# A minibinder against a Sphingomonas M15 family metallopeptidase

Target, an M15 family metallopeptidase from Sphingomonas: MSTVFPREKDALAFYGSPGTGQVRIKPPYQLYFGEQKVSSVLIHGKCADSAMRAMDRIAKAYTPADIHRLGFDAFGGCFNNRPKRGGTSLSMHAYACAIDWNPARNPLKADHRTASFAKVECKAFLDAWEAEGWISLGRARDFDWMHVQAARL

Starting minibinder: MSAFERLLRRSKSDDEYAHNILQVSYSSDDVDIARRALAEAERRFGDGSPRYASVLAQARREAEEVERAAR

A model of the two together, with the target as the first chain:
């Protein structure tokens, strides 16, 4: 289903309270949290299929060696029930509708000059998420390039 | 040393340790890994520290869910 995802301010109405509506999905290619294999991702059911399709697009656009070399398998977290730093609003991770990728080479404050996902070689990775209606914070705001979310800004 | 043990040893603070435990709890459908994550949460935070009480509760809930799904 092609879903138009909510604006962040409407996330509670769309996704429900943090910790609700979540499912475990098996990624279509192996992900790692550090060196630990990720066997499932806990994600909100309303964006689970689109995340699976985005990862399928990535697996079709890149060889397994390139997925690993470029860090498209470096899982940084999905569900995380906490507020945003420096504020009272909840992170989109609290709704399990955001995923961090390759934080080591895409740290929070890096902009397009240093974030690896800003490089032309990674274009199809971010395009895959956007093709499924997700937002890249990196492309939208030029920081937090690790972060993709099924919620509009 | 396992990948999980290396992850925990690289943690630079209790907050990072707790984050790493929870992310493993959320990202594994392997009963043994889920039990190990809970055991580490109990060992590190089981003395009732209020700051980390929710980490223990969340790790326990995920271990129970993974065990239930494996039956």
């Amino acid at each position: 289903m092609s879903t138009v995802f909510p604006r962040e301010k409407d996330a509670l109405a769309f996704y429900g309270s943090p910790g609700t509506g979540q499912v475990r999905i098996k990624p279509p290619y192996q992900l790692y949290f550090g060196e630990q294999k990720v066997s499932s991702v806990l994600i909100h059911g309303k964006c689970a299929d689109s995340a699976m399709r985005a990862m399928d697009r990535i697996a079709k656009a890149y060889t397994p060696a390139d997925i690993h070399r470029l860090g498209f398998d470096a899982f940084g977290g999905c569900f995380n029930n906490r507020p945003k730093r420096g504020g009272t609003s909840l992170s989109m991770h609290a709704y399990a509708c955001a995923i961090d990728w390759n934080p080591a080479r895409n740290p929070l404050k890096a902009d397009h000059r240093t974030a690896s996902f800003a490089k032309v070689e990674c274009k199809a990775f971010l395009d895959a998420w956007e093709a499924e209606g997700w937002i890249s914070l990196g492309r939208a705001r030029d920081f937090d390039w690790m972060h993709v979310q099924a919620a509009r800004l | 040393m396992s990948a999980f043990e290396r992850l925990l040893r690289r943690s630079k603070s209790d907050d990072e340790y707790a984050h790493n435990i929870l992310q493993v709890s959320y990202s594994s459908d392997d009963v043994d890994i889920a039990r190990r994550a809970l055991a580490e949460a109990e060992r590190r935070f089981g003395d009732g520290s209020p700051r980390y009480a929710s980490v223990l509760a969340q790790a326990r809930r995920e271990a129970e869910e993974v065990e239930r799904a494996a039956r």

Every structure and binding verdict here comes from a computed prediction, not from a measurement.

## Helix 2 against target F33 and F79

The first design makes two replacements in the binder, N20Y and I33N. N20, in helix 2, rests against target F33, while I33, in helix 3, grazes target Q36. The predicted verdict on binding is that it worsens greatly. No reliable pose emerges, so contacts cannot show whether the bulky ring or the loss of a hydrophobic side chain is responsible. The starting design remains the current lead.

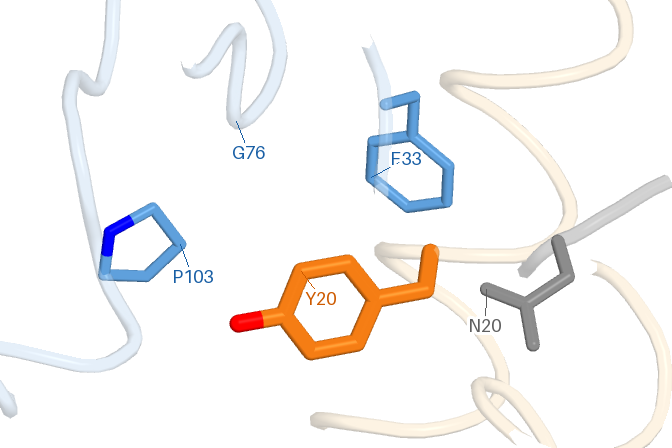
Binder N20Y, with the old side chain in gray, the new one in orange, and target F33, G76 and P103 in blue. In every panel, a dashed line is a polar contact in that particular model; only those that persist from model to model count as bonds in the text.

The next design pairs R10A with Y26R. Binder R10 brushes target E35; Y26 lies against target L42 and F79, and its backbone hydrogen-bonds to target R24. Of the current lead and this variant, the better predicted binder is the lead. R26 keeps the tyrosine's partners and adds a bond to the target F79 backbone, but A10 makes no lasting contact, and binder S25 and S28 lose their backbone bonds to target R24. An aromatic ring may suit this hydrophobic patch better than a charged chain.

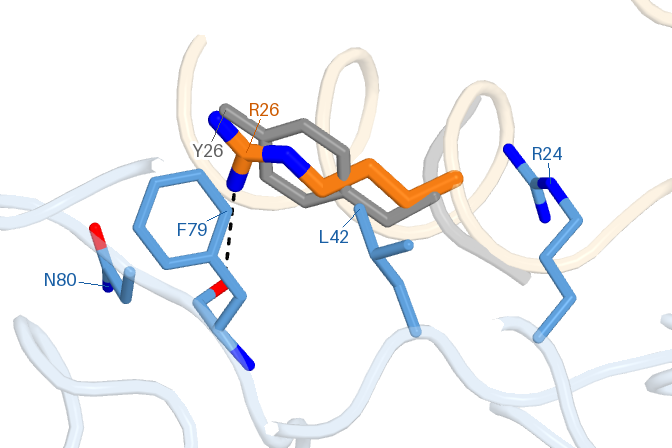
Binder Y26R with target R24, L42, F79 and N80.

N20F replaces the binder asparagine resting on target F33, and D30Y replaces a loop residue that skims target S39. The pair is expected to make a far looser binder than the current lead. The variant cannot be placed with confidence. Both designs with a ring at position 20 fare badly, suggesting limited room beside target F33, though each carries a second replacement.

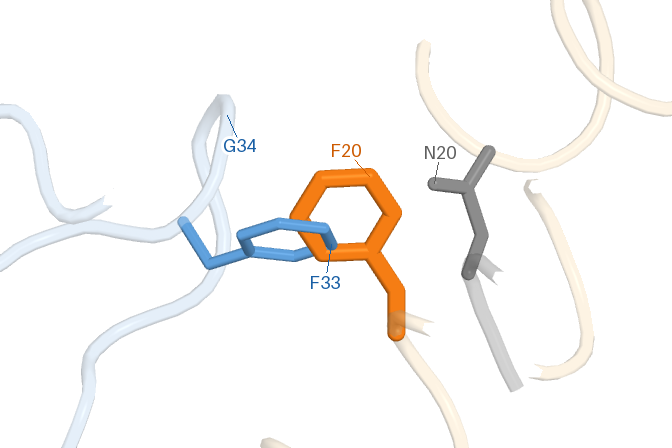
Binder N20F, overlaid on the earlier pose, beside target F33 and G34.

## The charged edges at target R24 and E35

D29N and E62K remove two binder acids. D29 hydrogen-bonds to target S39 through both backbone and side chain, and E62, in helix 4, forms a salt bridge with target R24. The computed consequence is greatly weakened binding, without a dependable pose. Repulsion between the lysine and target R24 could contribute, but its effect cannot be separated from that of D29N.

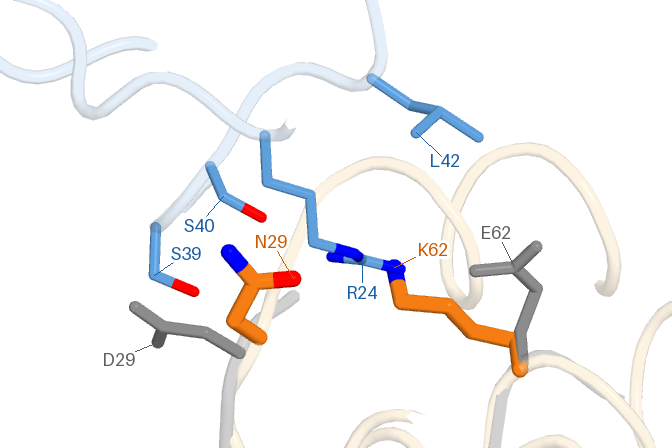
Binder D29N and E62K, overlaid on the earlier pose, with target R24, S39, S40 and L42.

A3T alters a helix 1 residue nestled against target E35 and Q36, and V24Y enlarges one that grazes target F33 and Q36. In the model, the pair appears to impair binding. T3 retains only target E35, while Y24 settles on target Q36. Binder H19 and Q23 gain bonds to the target backbone, but S25 loses its bond to target R24 and D29 its bonds to target S39. The added bulk may shift how the binder sits.

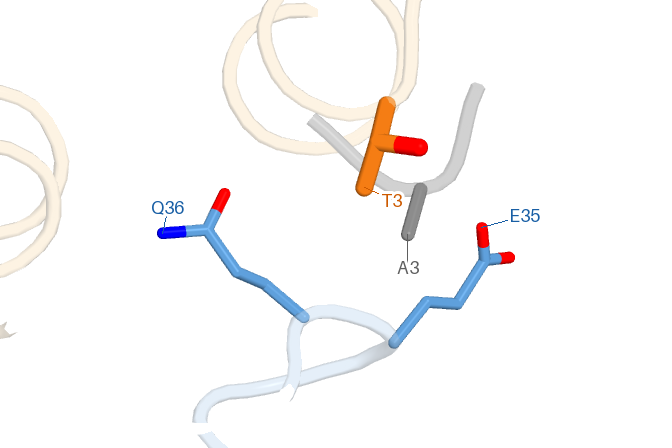
Binder A3T beside target E35 and Q36.

R10E and E62R reverse two binder charges, one in light contact with target E35 and the other paired with target R24. Judged against the current lead, the predicted hold is about as firm, and the lead is kept. E10 has no steady partner, and R62 sits near the like charge of target R24. Several hydrogen bonds disappear, perhaps offset by binder H19 reaching target F33 and G76, and V24 reaching target Q36. The salt bridge seems dispensable in this setting.

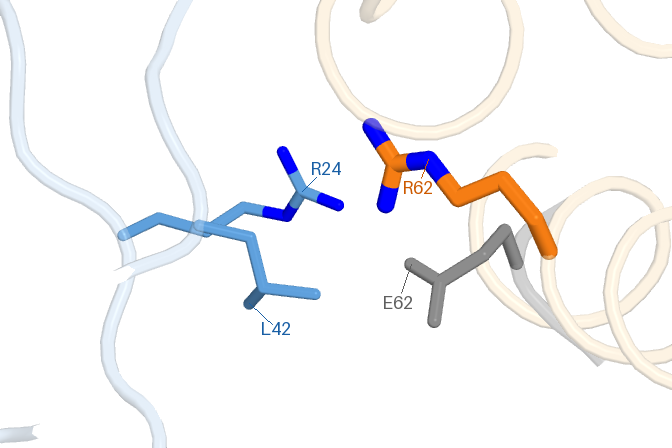
Binder E62R with target R24 and L42.

## Backbone contacts and the binder's periphery

S27L comes with D30H. Binder S27 rests on target V38 and pairs backbone to backbone with target S39 and S40, while D30 only skims target S39. The computed verdict is much worse binding. With no trustworthy pose, the cause is uncertain, but leucine may be too large where the two main chains approach so closely.

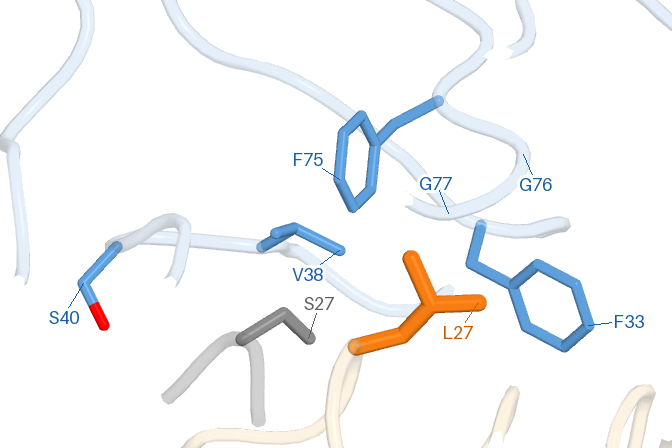
Binder S27L among target F33, V38, S40 and F75 to G77.

Q23R is combined with E62K. Binder Q23 fits against target F33 and G77 and hydrogen-bonds to the target F79 backbone; E62 pairs with target R24. Between this variant and the current lead, the prediction favors the lead by far. The variant finds no convincing pose. Since a positive charge at 62 is tolerated in the E62R design, suspicion falls more on R23, which may not fit the glutamine's niche.

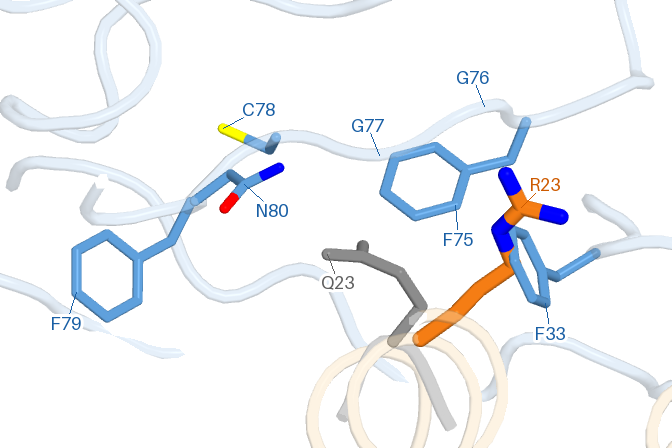
Binder Q23R, overlaid on the earlier pose, with target F33 and F75 to N80.

F4D changes a binder residue whose backbone bonds to target Q36, and Q23M removes the amide that bonds to target F79. Together they likely make a looser binder than the current lead, according to the model. The pose changes: D4 meets target A104 and forms a salt bridge with target R105, while M23 lies against target G77, F79, N80, H93 and D100. Methionine cannot reproduce the amide's hydrogen bond, which may help fix the original orientation.

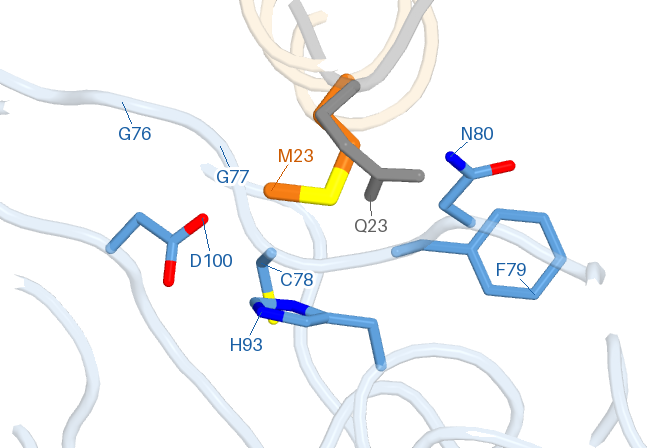
Binder Q23M, with the old binder overlaid on the new pose, near target G77, F79, N80, H93 and D100.

L38A and R43E alter helix 3 of the binder, where neither residue has a persistent target contact. The predicted consequence is roughly preserved binding, and neither replacement is carried forward. The new side chains also stay clear of the target, which probably explains the tolerance. A salt bridge appears between binder D29 and target K26, without evident benefit.

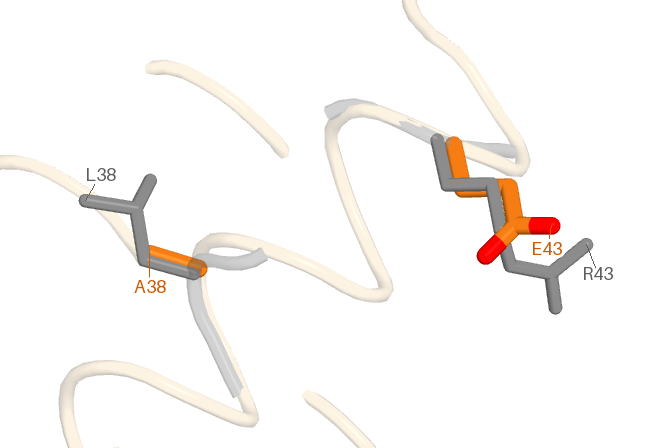
Binder L38A and R43E, with no target residue near enough to draw.

## The turn beside target S39

D29G removes the binder side chain that bonds to target S39, and D47G changes a loop residue with no regular target partner. In the prediction, the pair appears to impair binding severely. G29 now only grazes target S39, and binder S25 and S28 lose their bonds to target R24, although Q58 gains contact with target N81. Two new glycines may leave the binder's loops too flexible.

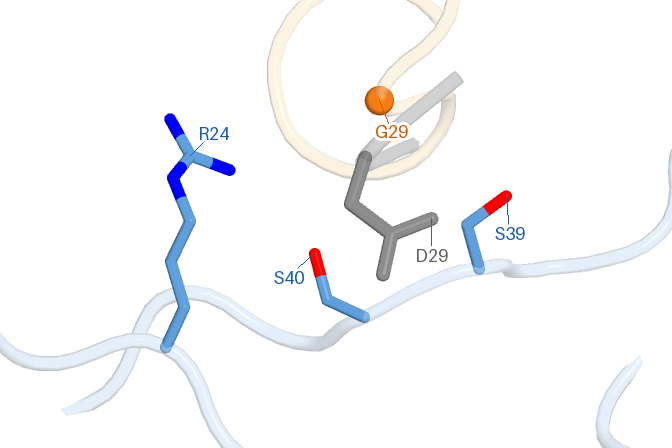
Binder D29G with target R24, S39 and S40.

The next design also removes the D29 side chain from target S39, pairing D29G with L7V, which shortens a helix 1 residue lying on target F33. Judged against the current lead, its predicted hold is firmer, and it becomes the lead. V7 stays on target F33, and the losses around G29 recur. However, binder H19 and Q23 gain bonds to the backbones of target G76 and C78, and the V24 backbone bonds to target Q36. Valine may let helix 2 settle closer. The contrast with the preceding design could reflect help from L7V, harm from D47G, or both.

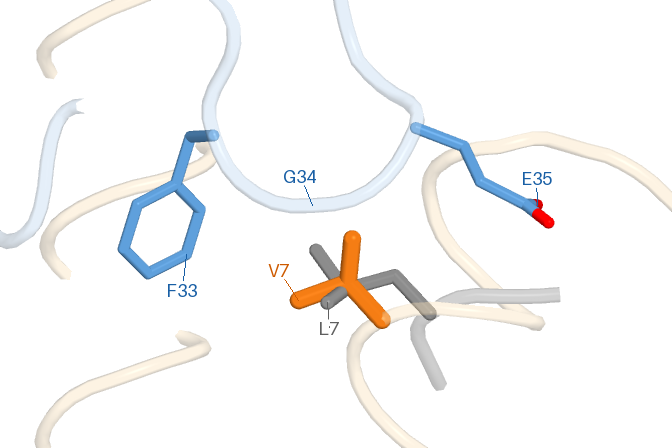
Binder L7V beside target F33, G34 and E35.

On this background come S28L and R61Y. The binder S28 backbone bonds to target S39, while R61, in helix 4, touches target G19 and bonds to its backbone. The modelled verdict is sharply worsened binding, with no reliable placement. Tyrosine may fail to replace arginine as a long, flexible hydrogen-bond donor, or leucine may crowd the end of helix 2.

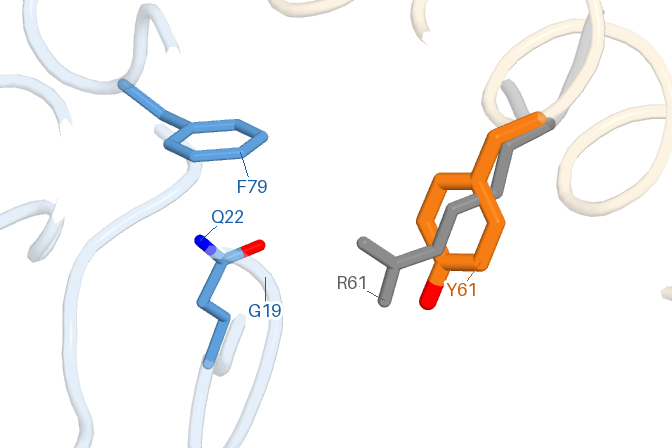
Binder R61Y, overlaid on the earlier pose, with target G19, Q22 and F79.

S27D is paired with R61F. In the current lead, S27 sits on target V38 and bonds to target Q36 and S39, while R61 engages target G19. Of the two designs, the lead is predicted to be much the better binder. The variant's pose is unresolved. Burying a charge at 27 could be costly, and the phenylalanine side chain cannot donate the hydrogen bond that arginine supplies.

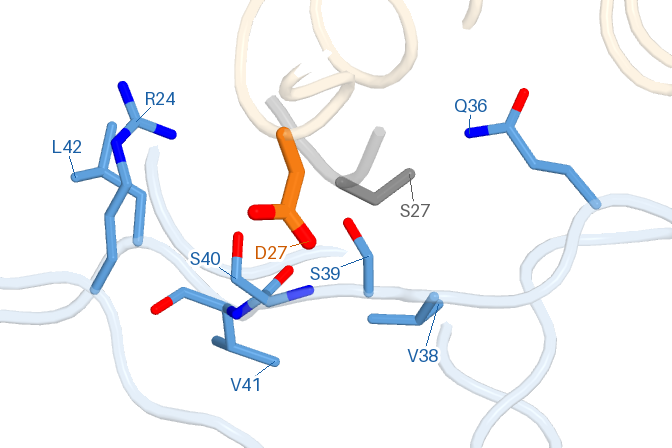
Binder S27D, overlaid on the earlier pose, with target R24, Q36 and V38 to L42.

## Along the target loop from Q36 to S40

F4W, in helix 1, and S49D, in a loop, replace binder residues that lack sustained target contacts in the current lead. The pair is expected to make a tighter binder, and both replacements are carried forward. W4 just brushes target Q36, D49 has no steady partner, and binder R6 loses its contact with target E35. These contacts do not explain the gain, and neither replacement can be credited alone.

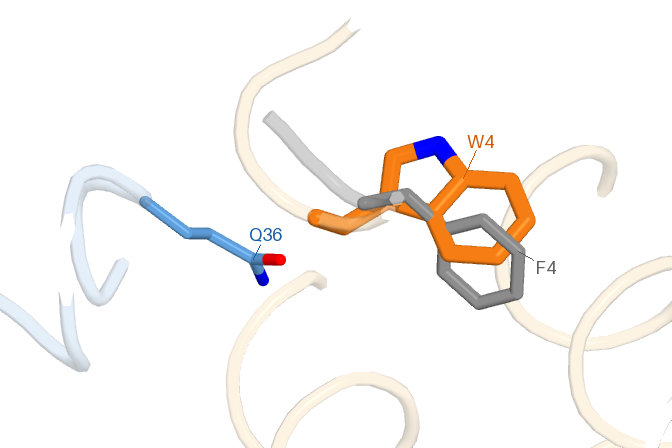
Binder F4W near target Q36.

L22Q and G29Q put glutamines at binder positions that lightly touch target N80 and S39, respectively. The predicted consequence is much weaker binding than in the current lead. Q22 skims target N80 and N81, and Q29 lies against target R24 and S40, bonding to the latter. Although some other contacts form, binder Q58 loses target N81 and R61 loses its bond to target G19. The new arrangement may come at the expense of helix 4.

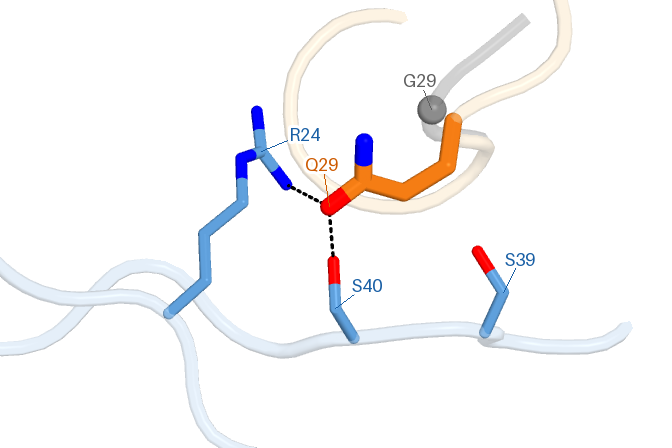
Binder G29Q with target R24, S39 and S40.

S27E lengthens and charges the binder serine that meets target Q36, V38 and S39, while E62D shortens the acid paired with target R24. In the model, the pair appears to impair binding greatly, and no credible pose is found. Aspartate may reach the arginine less easily, but the similar results with S27L and S27D suggest that position 27 has little room to spare.

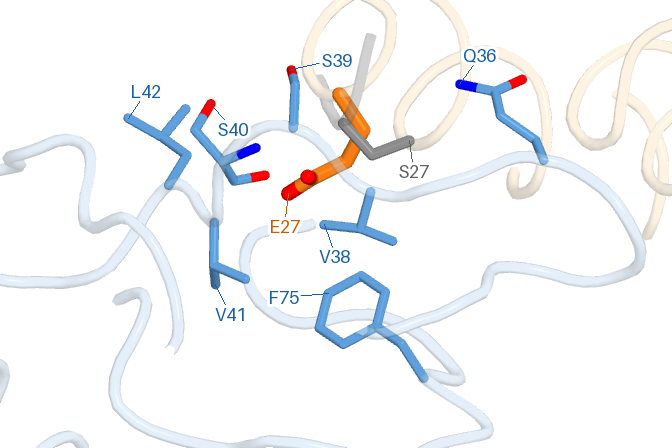
Binder S27E, overlaid on the earlier pose, with target Q36, V38 to L42, and F75.

## The interface as a whole

The best design carries F4W, L7V, D29G and S49D, and is predicted to bind far better than the start, with a confidently modelled interface.

Its sequence is: MSAWERVLRRSKSDDEYAHNILQVSYSSGDVDIARRALAEAERRFGDGDPRYASVLAQARREAEEVERAAR

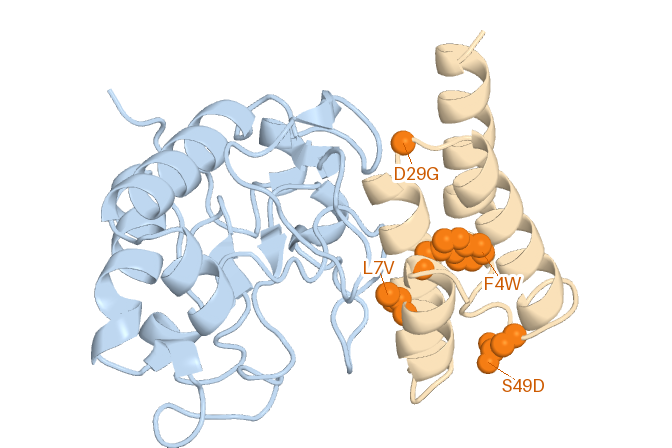
The final complex, with the target in pale blue, the binder in pale orange, and side chains that differ from the start as orange spheres.

The predictions favor a binder that covers two hydrophobic patches and hydrogen-bonds to the target's loop backbones. Binder V7, N20, Q23 and V24, all modest in size, surround target F33, while the aromatic Y26 covers target L42 and F79. The amide of binder Q23 bonds to the backbones of target C78 and F79, and H19 to that of target G76. A small serine at binder position 27 fits against target Q36, V38 and S39.

Helix 4 contributes polar side chains: binder S54 and Q58 bond to target N81, R61 to target G19, and the acids E62 and E65 to target R24. In helix 1, R10 pairs with target E35. The charges at binder positions 10 and 62 seem negotiable, at least when reversed together in the starting design.

The predictions disfavor rings at binder positions 20 and 61, loss of the amide at 23, arginine at 26, and larger or acidic residues at 27. They favor glycine at 29 in the company of L7V but not D47G, and W4 together with D49. Because every replacement is tested with a partner, each preference at a single position remains an inference.